The binder covers a mostly helical surface of the antibiotic biosynthesis monooxygenase from Ilumatobacter sp., where an alanine-rich patch is bordered by charged and polar side chains.

Target sequence: MAADQPIIIIGHIDVDPADRDTVVAATADLQRSTREDEPGCLTYTIAADPADPGRIQIVEMWADAATLEAHFQHPNFAATGAAMRAVQRLGGSAMKYRVDATAQVRGPDGGATATFPEG

Starting binder, a 64-residue minibinder: MIKEMKFKVKGKSYTLKFKEKYARSVEATVRMFIKLAEAKKSEELFESEVKEFKDVLKKMIKKQ

Co-folded model of the target and the binder:
């Protein structure tokens, strides 16, 4: 039961600002392949942070632990890692979060809420 | 079935062998390598990354 919960990955990689946009652009087809070809990929984005010229933001969501593990074994994962290593990495981290609840940000009245509807 | 893809960057030729089911991934990877190689000054990092990717594909061929 817990192993079937979605997993969200939020992370970043910091690179020389002169290289950031080139690396991000070079991964575009890999990102598309990850989304389209890998079972269980619900969200997959590697993008430039407009507020920080050297930062690449990483946001992923996978249907469960098994599909995320399969992604780590997939050639797309290796190729994306190669792209990130092609420039000098100045820092980075990534965390995974096991999802136990999901709700829309806007509730039935249209207002934004942090509350999850629960019985 | 094993497929082969050749590409050329800055006068050097490279060959990748891979299972057909990974063809779209390999195509995307080759486009990435070309874009990065054309933008990058250091040939050494590029060549090592191509070699590592070849090894990944080789392992995938052996796994089934």
């Amino acid at each position: 039961m817990a192993a079937d919960q979605p997993i969200i990955i939020i992370g970043h990689i910091d690179v020389d600002p002169a290289d950031r946009d080139t690396v991000v652009a070079a991964t575009a087809d890999l990102q598309r392949s990850t989304r389209e070809d890998e079972p269980g990929c619900l969200t997959y984005t590697i993008a430039a942070d407009p507020a920080d010229p050297g930062r690449i933001q990483i946001v992923e969501m996978w249907a469960d632990a098994a599909t995320l593990e399969a992604h780590f074994q997939h050639p797309n994962f290796a190729a994306t890692g190669a792209a990130m290593r092609a420039v000098q990495r100045l820092g980075g981290s990534a965390m995974k979060y096991r999802v136990d609840a999901t709700a829309q940000v806007r509730g039935p009245d249209g207002g934004a809420t942090a509350t999850f509807p629960e019985g | 079935m094993i497929k082969e893809m050749k590409f050329k960057v800055k006068g050097k030729s490279y060959t990748l062998k891979f299972k057909e089911k990974y063809a779209r991934s390999v195509e995307a990877t080759v486009r990435m390598f070309i874009k990065l190689a054309e933008a990058k000054k250091s040939e050494e990092l590029f060549e090592s990354e191509v070699k590592e990717f070849k090894d990944v594909l080789k392992k995938m061929i052996k796994k089934q």

The binder's first helix lies across target A26, D29, L30 and A79, while its second runs past target P75, A78, A82 and R85. Structures and outcomes alike are computed, not measured, with each effect read from a comparison of predicted interfaces. Every step makes one change to the binder in the best design so far, and only advantageous changes are carried forward.

Problem: What does K59M, in the second helix, do to the starting design?

Solution: It is predicted to be very damaging. K59 has no lasting contact, whereas methionine reaches target P75 and A78. However, binder Y22 leaves target H74 and binder R24 loses its salt bridge to target E36, so the new contacts seem to come at the expense of established ones.

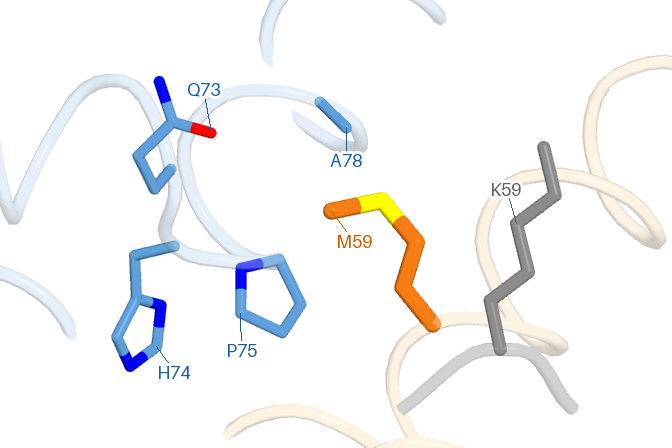
K59M near target Q73, H74, P75 and A78, with the old side chain gray, the new one orange and target residues blue. Dashes in these pictures mark polar contacts in a single prediction; some don't hold up in repeat predictions, and the text doesn't count them.

Problem: How does K35I fare in the first helix?

Solution: The prediction is that it is highly damaging. Both side chains touch target A26, but binder Y22 loses target H74 and binder M32 loses target A79. The stiffer, branched isoleucine may shift how the helix sits.

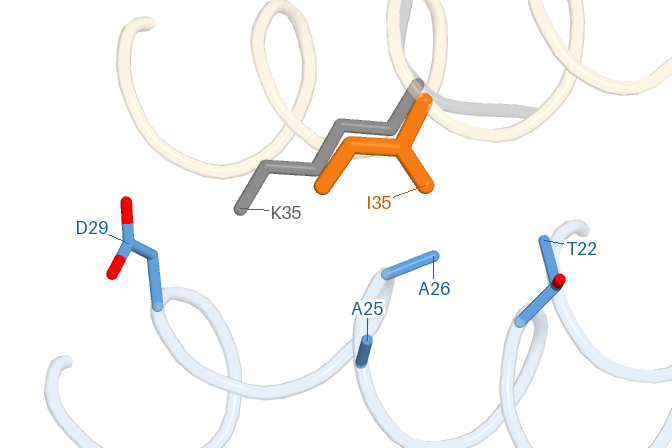
K35I beside target T22, A25, A26 and D29.

Problem: What follows from A28W, also in the first helix?

Solution: This change is predicted to be severely damaging. Tryptophan meets target D29 and L30, as alanine does, and the binder gains contacts at target A82 and A86. Yet binder R31 loses its salt bridge to target D29, suggesting that the large ring crowds a spot suited to a small residue.

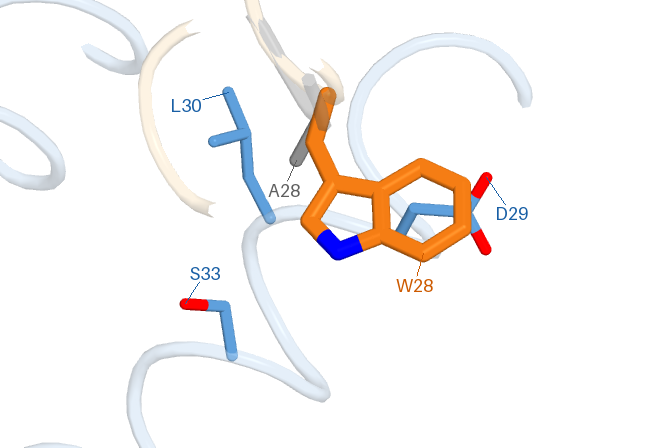
A28W with target D29, L30 and S33.

Problem: What is the effect of F53A, in the second helix?

Solution: It is expected to be very damaging. F53 spans target P75 and A79, and with alanine the binder can no longer be placed with confidence. The ring probably supplies essential nonpolar bulk, though the variant's own contacts are unknown.

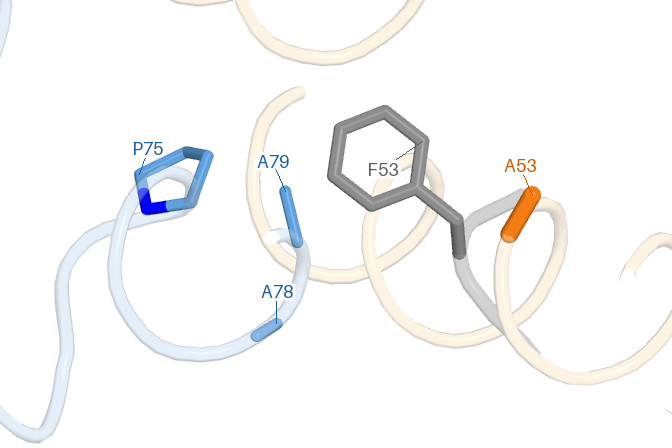
F53A laid onto the earlier pose, with target P75, A78 and A79.

Problem: How does L57Y, one turn further along, compare?

Solution: Tyrosine is predicted to be highly damaging here. It touches target P75 just as leucine does, so the contacts do not explain the result. A larger ring with a polar tip may simply fit less well.

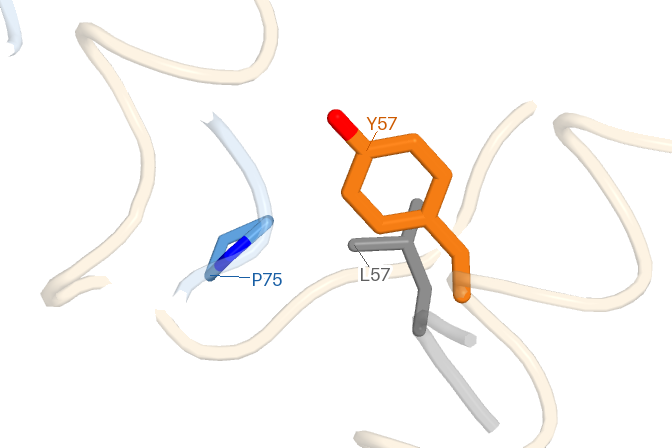
L57Y beside target P75.

Problem: What does M60L do near the end of the second helix?

Solution: It is predicted to be advantageous and is carried forward. M60 only grazes target Q73 and P75, whereas leucine rests against P75, plausibly a snugger partner for the proline ring. Binder S25 also gains a hydrogen bond to the backbone of target N76.

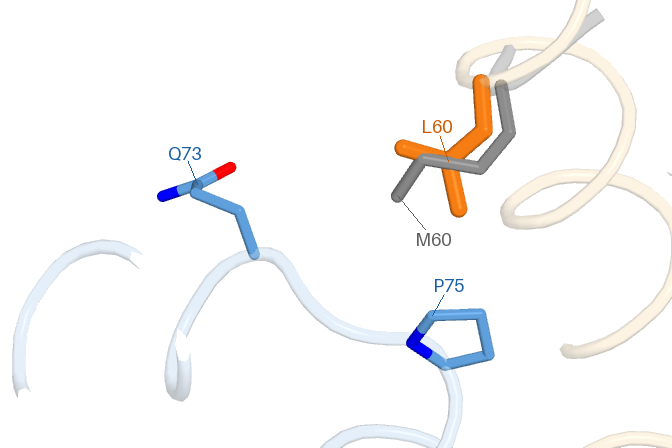
M60L with target Q73 and P75.

Problem: With L60 in place, how does the loop change Y22F fare?

Solution: It is predicted to be damaging. The ring still meets target H74 and P75 without its hydroxyl, but binder L57 loses P75, and binder S25 exchanges its bond to the target N76 backbone for one to target S33. The cost may lie in this rearrangement.

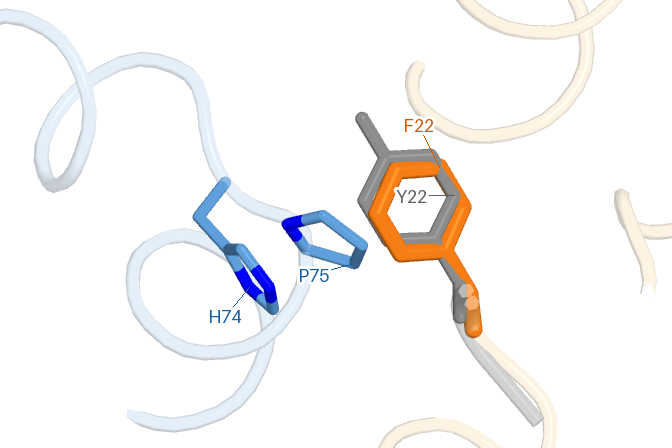
Y22F against target H74 and P75.

Problem: What does K59M do in the design carrying L60?

Solution: The change is predicted to be strongly damaging. Methionine touches target A78, where lysine has no regular partner, but binder Y22 again leaves target H74, and the backbone bond from binder S25 to target N76 disappears.

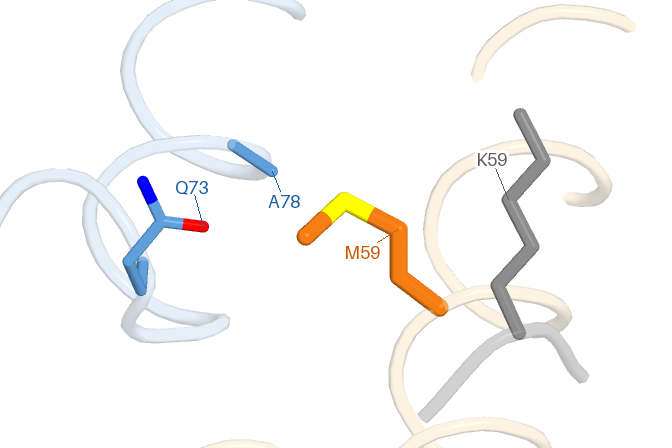
K59M near target Q73 and A78, with the old binder laid onto the new pose.

Problem: What happens with L57K?

Solution: Lysine is expected to be very damaging. It gives up leucine's contact with target P75, and binder S25 loses the target N76 backbone. Together with L57Y, this suggests that the position favors a medium-sized, wholly nonpolar side chain.

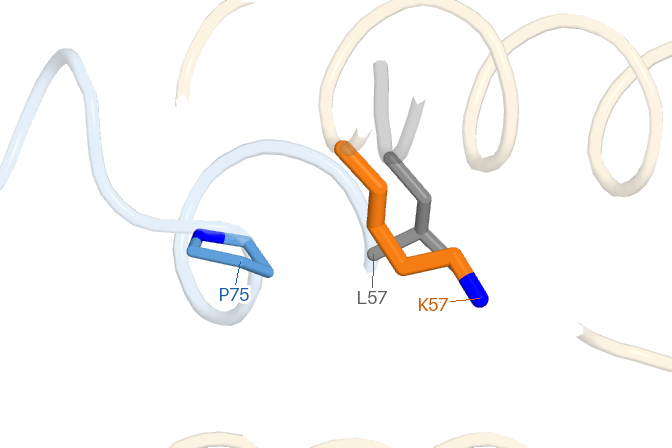
L57K near target P75.

Problem: How does R31N fare in the first helix?

Solution: This is predicted to be severely damaging. The salt bridge to target D29 becomes a hydrogen bond from a shorter, neutral side chain, and binder E49 also loses its salt bridge to target R85. Charge, reach or both probably matter here.

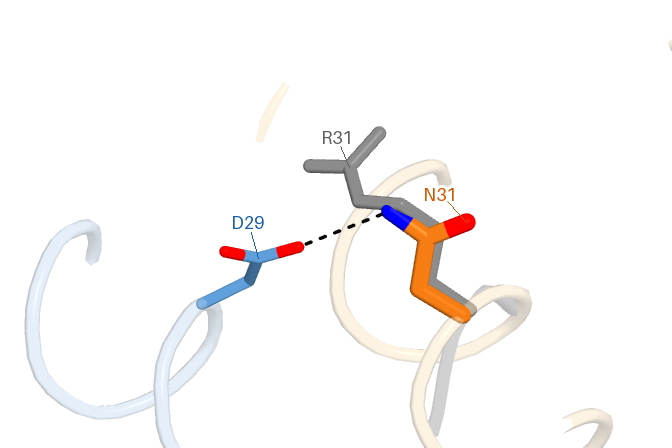
R31N with target D29.

Problem: What is the effect of M32L, next door?

Solution: It is predicted to be damaging. Methionine reaches target A26, L30, A79 and A83. Leucine keeps A26 and A83 and adds T27, but loses L30 and A79. A long, flexible chain seems better able to bridge the target's helices.

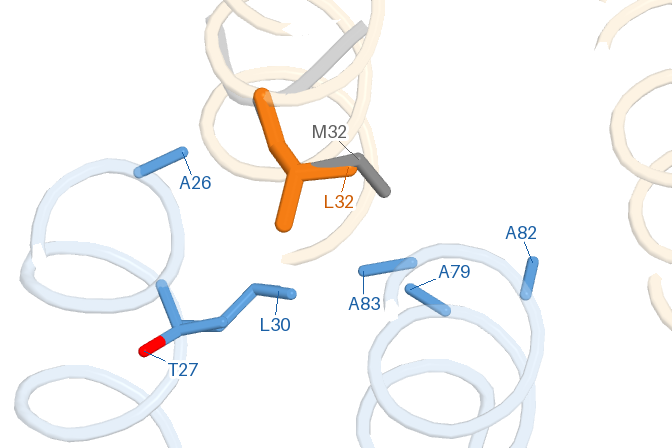
M32L among target A26, T27, L30, A79, A82 and A83.

Problem: What comes of L45Y, early in the second helix?

Solution: The change is predicted to be advantageous, and it joins L60 in the best design so far. Leucine touches only target A86. Tyrosine keeps that contact, lies against target R85 and hydrogen-bonds to the backbone of target A82. Binder F33 also gains A82, and binder L36 and K41 gain A86, so the ring may help seat this whole end.

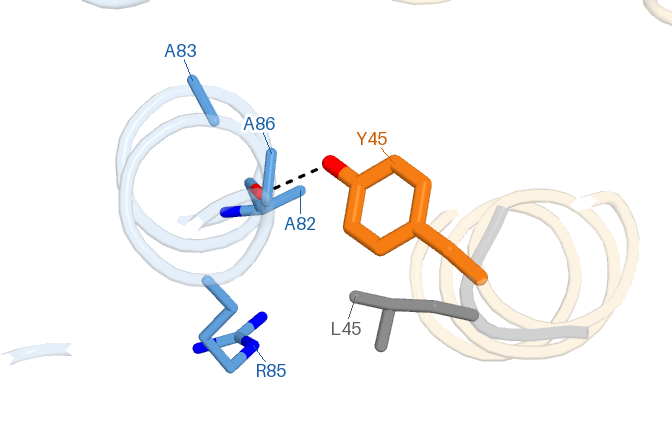
L45Y with target A82, A83, R85 and A86.

Problem: How does K59M fare alongside Y45 and L60?

Solution: Once more it is predicted to be very damaging. Methionine gains target A78, while binder S25 loses the target N76 backbone, F33 loses target A82 and L36 loses target A86. Across these backgrounds, drawing position 59 into the interface appears to disturb the pose.

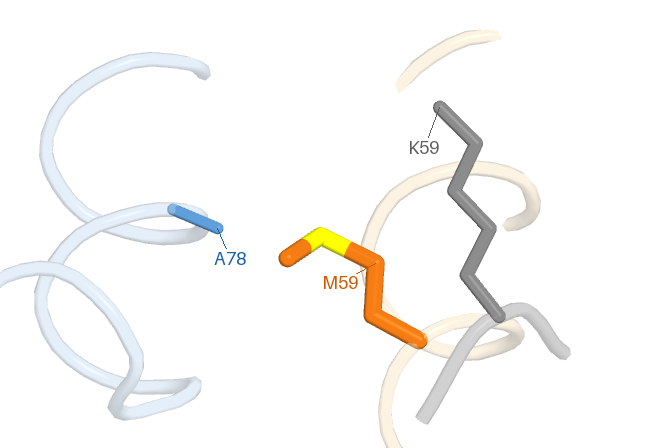
K59M near target A78, with the old binder laid onto the new pose.

Problem: What does K63Q do in the binder's tail?

Solution: Glutamine is predicted to be highly damaging. It reaches target P75, which lysine does not hold, but binder Y22, S25 and F33 lose target H74, the N76 backbone and A82, respectively. Again, a new contact seems to displace more useful ones.

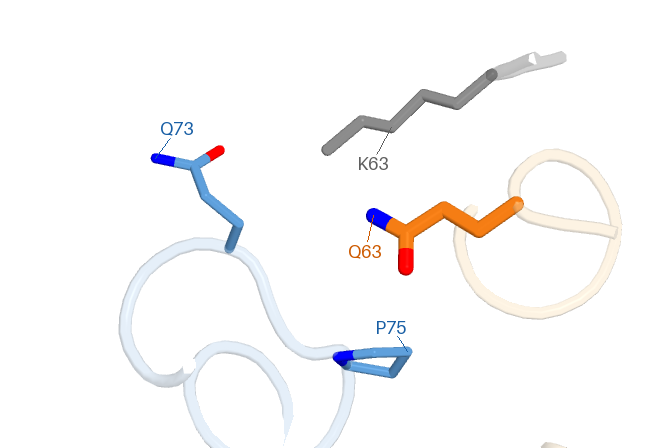
K63Q near target Q73 and P75, with the old binder laid onto the new pose.

Problem: What follows from E44K, in the second helix?

Solution: The charge reversal is expected to be severely damaging. Neither side chain has a persistent target partner, yet binder S25 loses the target N76 backbone and binder F33 loses target A82. No direct contact accounts for this, and the effect may act through the binder's own structure.

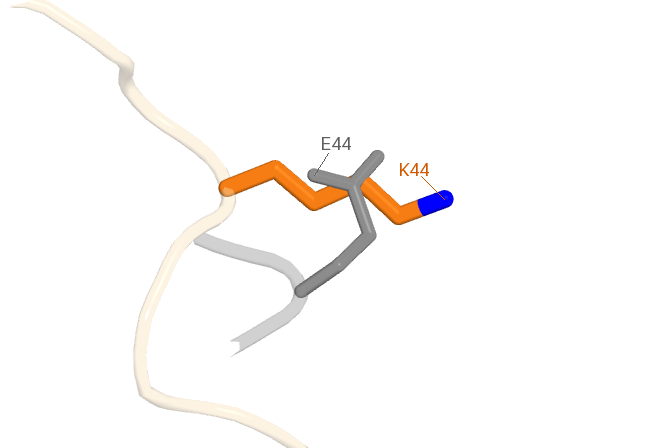
E44K, with no target residue close enough to be drawn.

Problem: How does Y22F fare in the design carrying Y45 and L60?

Solution: Here it is predicted to be tolerated, with no clear gain, so Y22 stays. Phenylalanine keeps target H74 and P75, and the other contacts hold. The ring appears sufficient in this background, perhaps because Y45 steadies the pose.

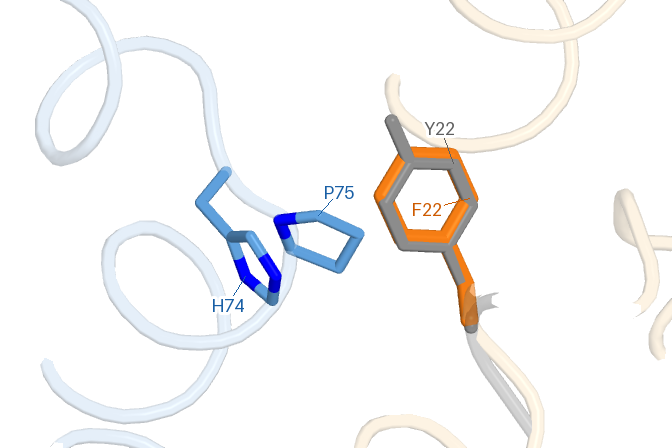
Y22F beside target H74 and P75.

Problem: What is the effect of R31K?

Solution: Lysine is predicted to be tolerated, though it is not carried forward. It preserves the salt bridge to target D29. Set beside R31N, this suggests that a long, positive side chain matters more than arginine itself.

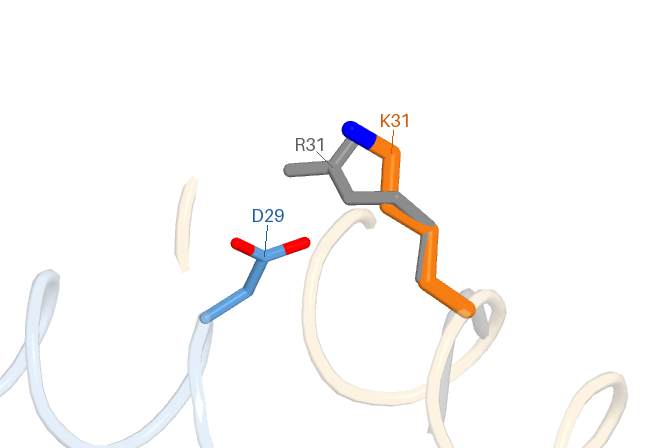
R31K with target D29.

Problem: What does E49I do in the second helix?

Solution: The prediction is that it is very damaging. Isoleucine keeps the contact with target A82 but cannot form glutamate's salt bridge to target R85, the likely cause. Binder S25, F33 and K41 lose contacts as well.

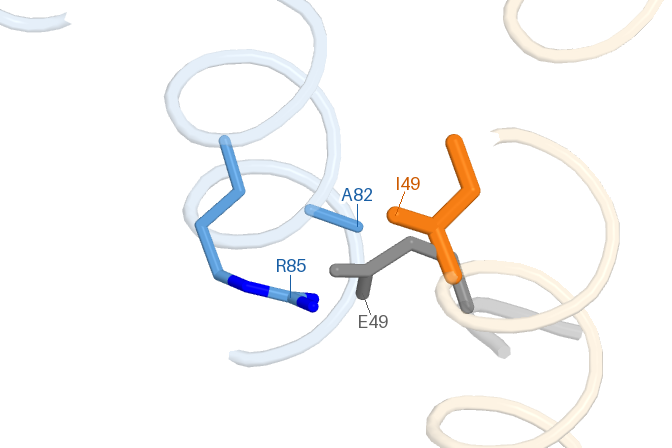
E49I with target A82 and R85.

Problem: How does M5I fare in the binder's first strand?

Solution: It is predicted to be tolerated and is not kept. Neither residue engages the target steadily, which fits an essentially unchanged outcome.

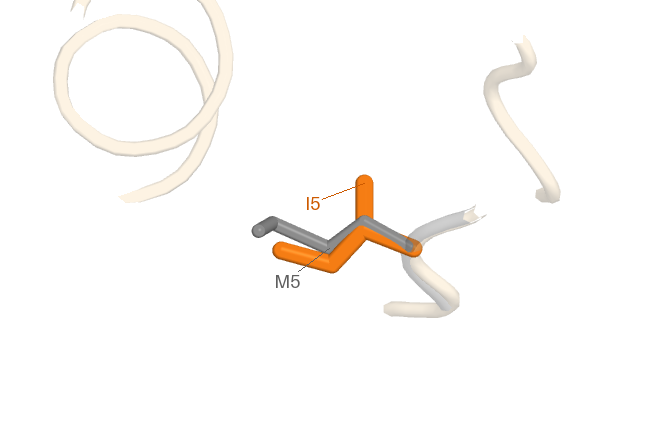
M5I, with no target residue near enough to be drawn.

The best design overall carries M60L and L45Y. It is predicted to be far better than the start, with a confidently modelled interface.

Final sequence: MIKEMKFKVKGKSYTLKFKEKYARSVEATVRMFIKLAEAKKSEEYFESEVKEFKDVLKKLIKKQ

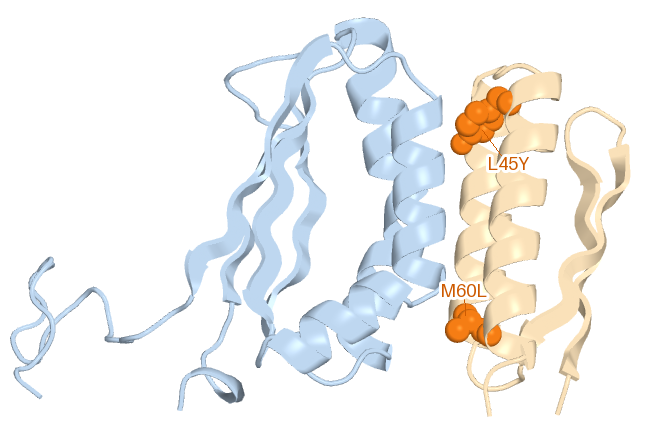
The final complex, with the target pale blue, the binder pale orange and the side chains that differ from the start as orange spheres.

For this target, the predictions favor nonpolar side chains of well-matched size. Around target P75, that means an aromatic ring at binder position 22, phenylalanine at 53 and leucines at 57 and 60. Along the first helix, they favor a small residue at 28 and a flexible methionine at 32, while tyrosine at 45 both covers target R85 and A86 and bonds to the A82 backbone.

At the edges, they favor arginine or lysine at binder position 31 facing target D29, and glutamate at 49 facing target R85. The bond from binder S25 to the target N76 backbone looks worth preserving, since every damaging change after M60L loses it, although S25 itself is never varied.

The predictions argue against bulk at 28, isoleucine at 35, and removing the charges at 31 and 49. They also warn against methionine at 59, glutamine at 63 and lysine at 44: a position with no steady hold on the target is not necessarily free to change, and an added contact can cost more than it brings.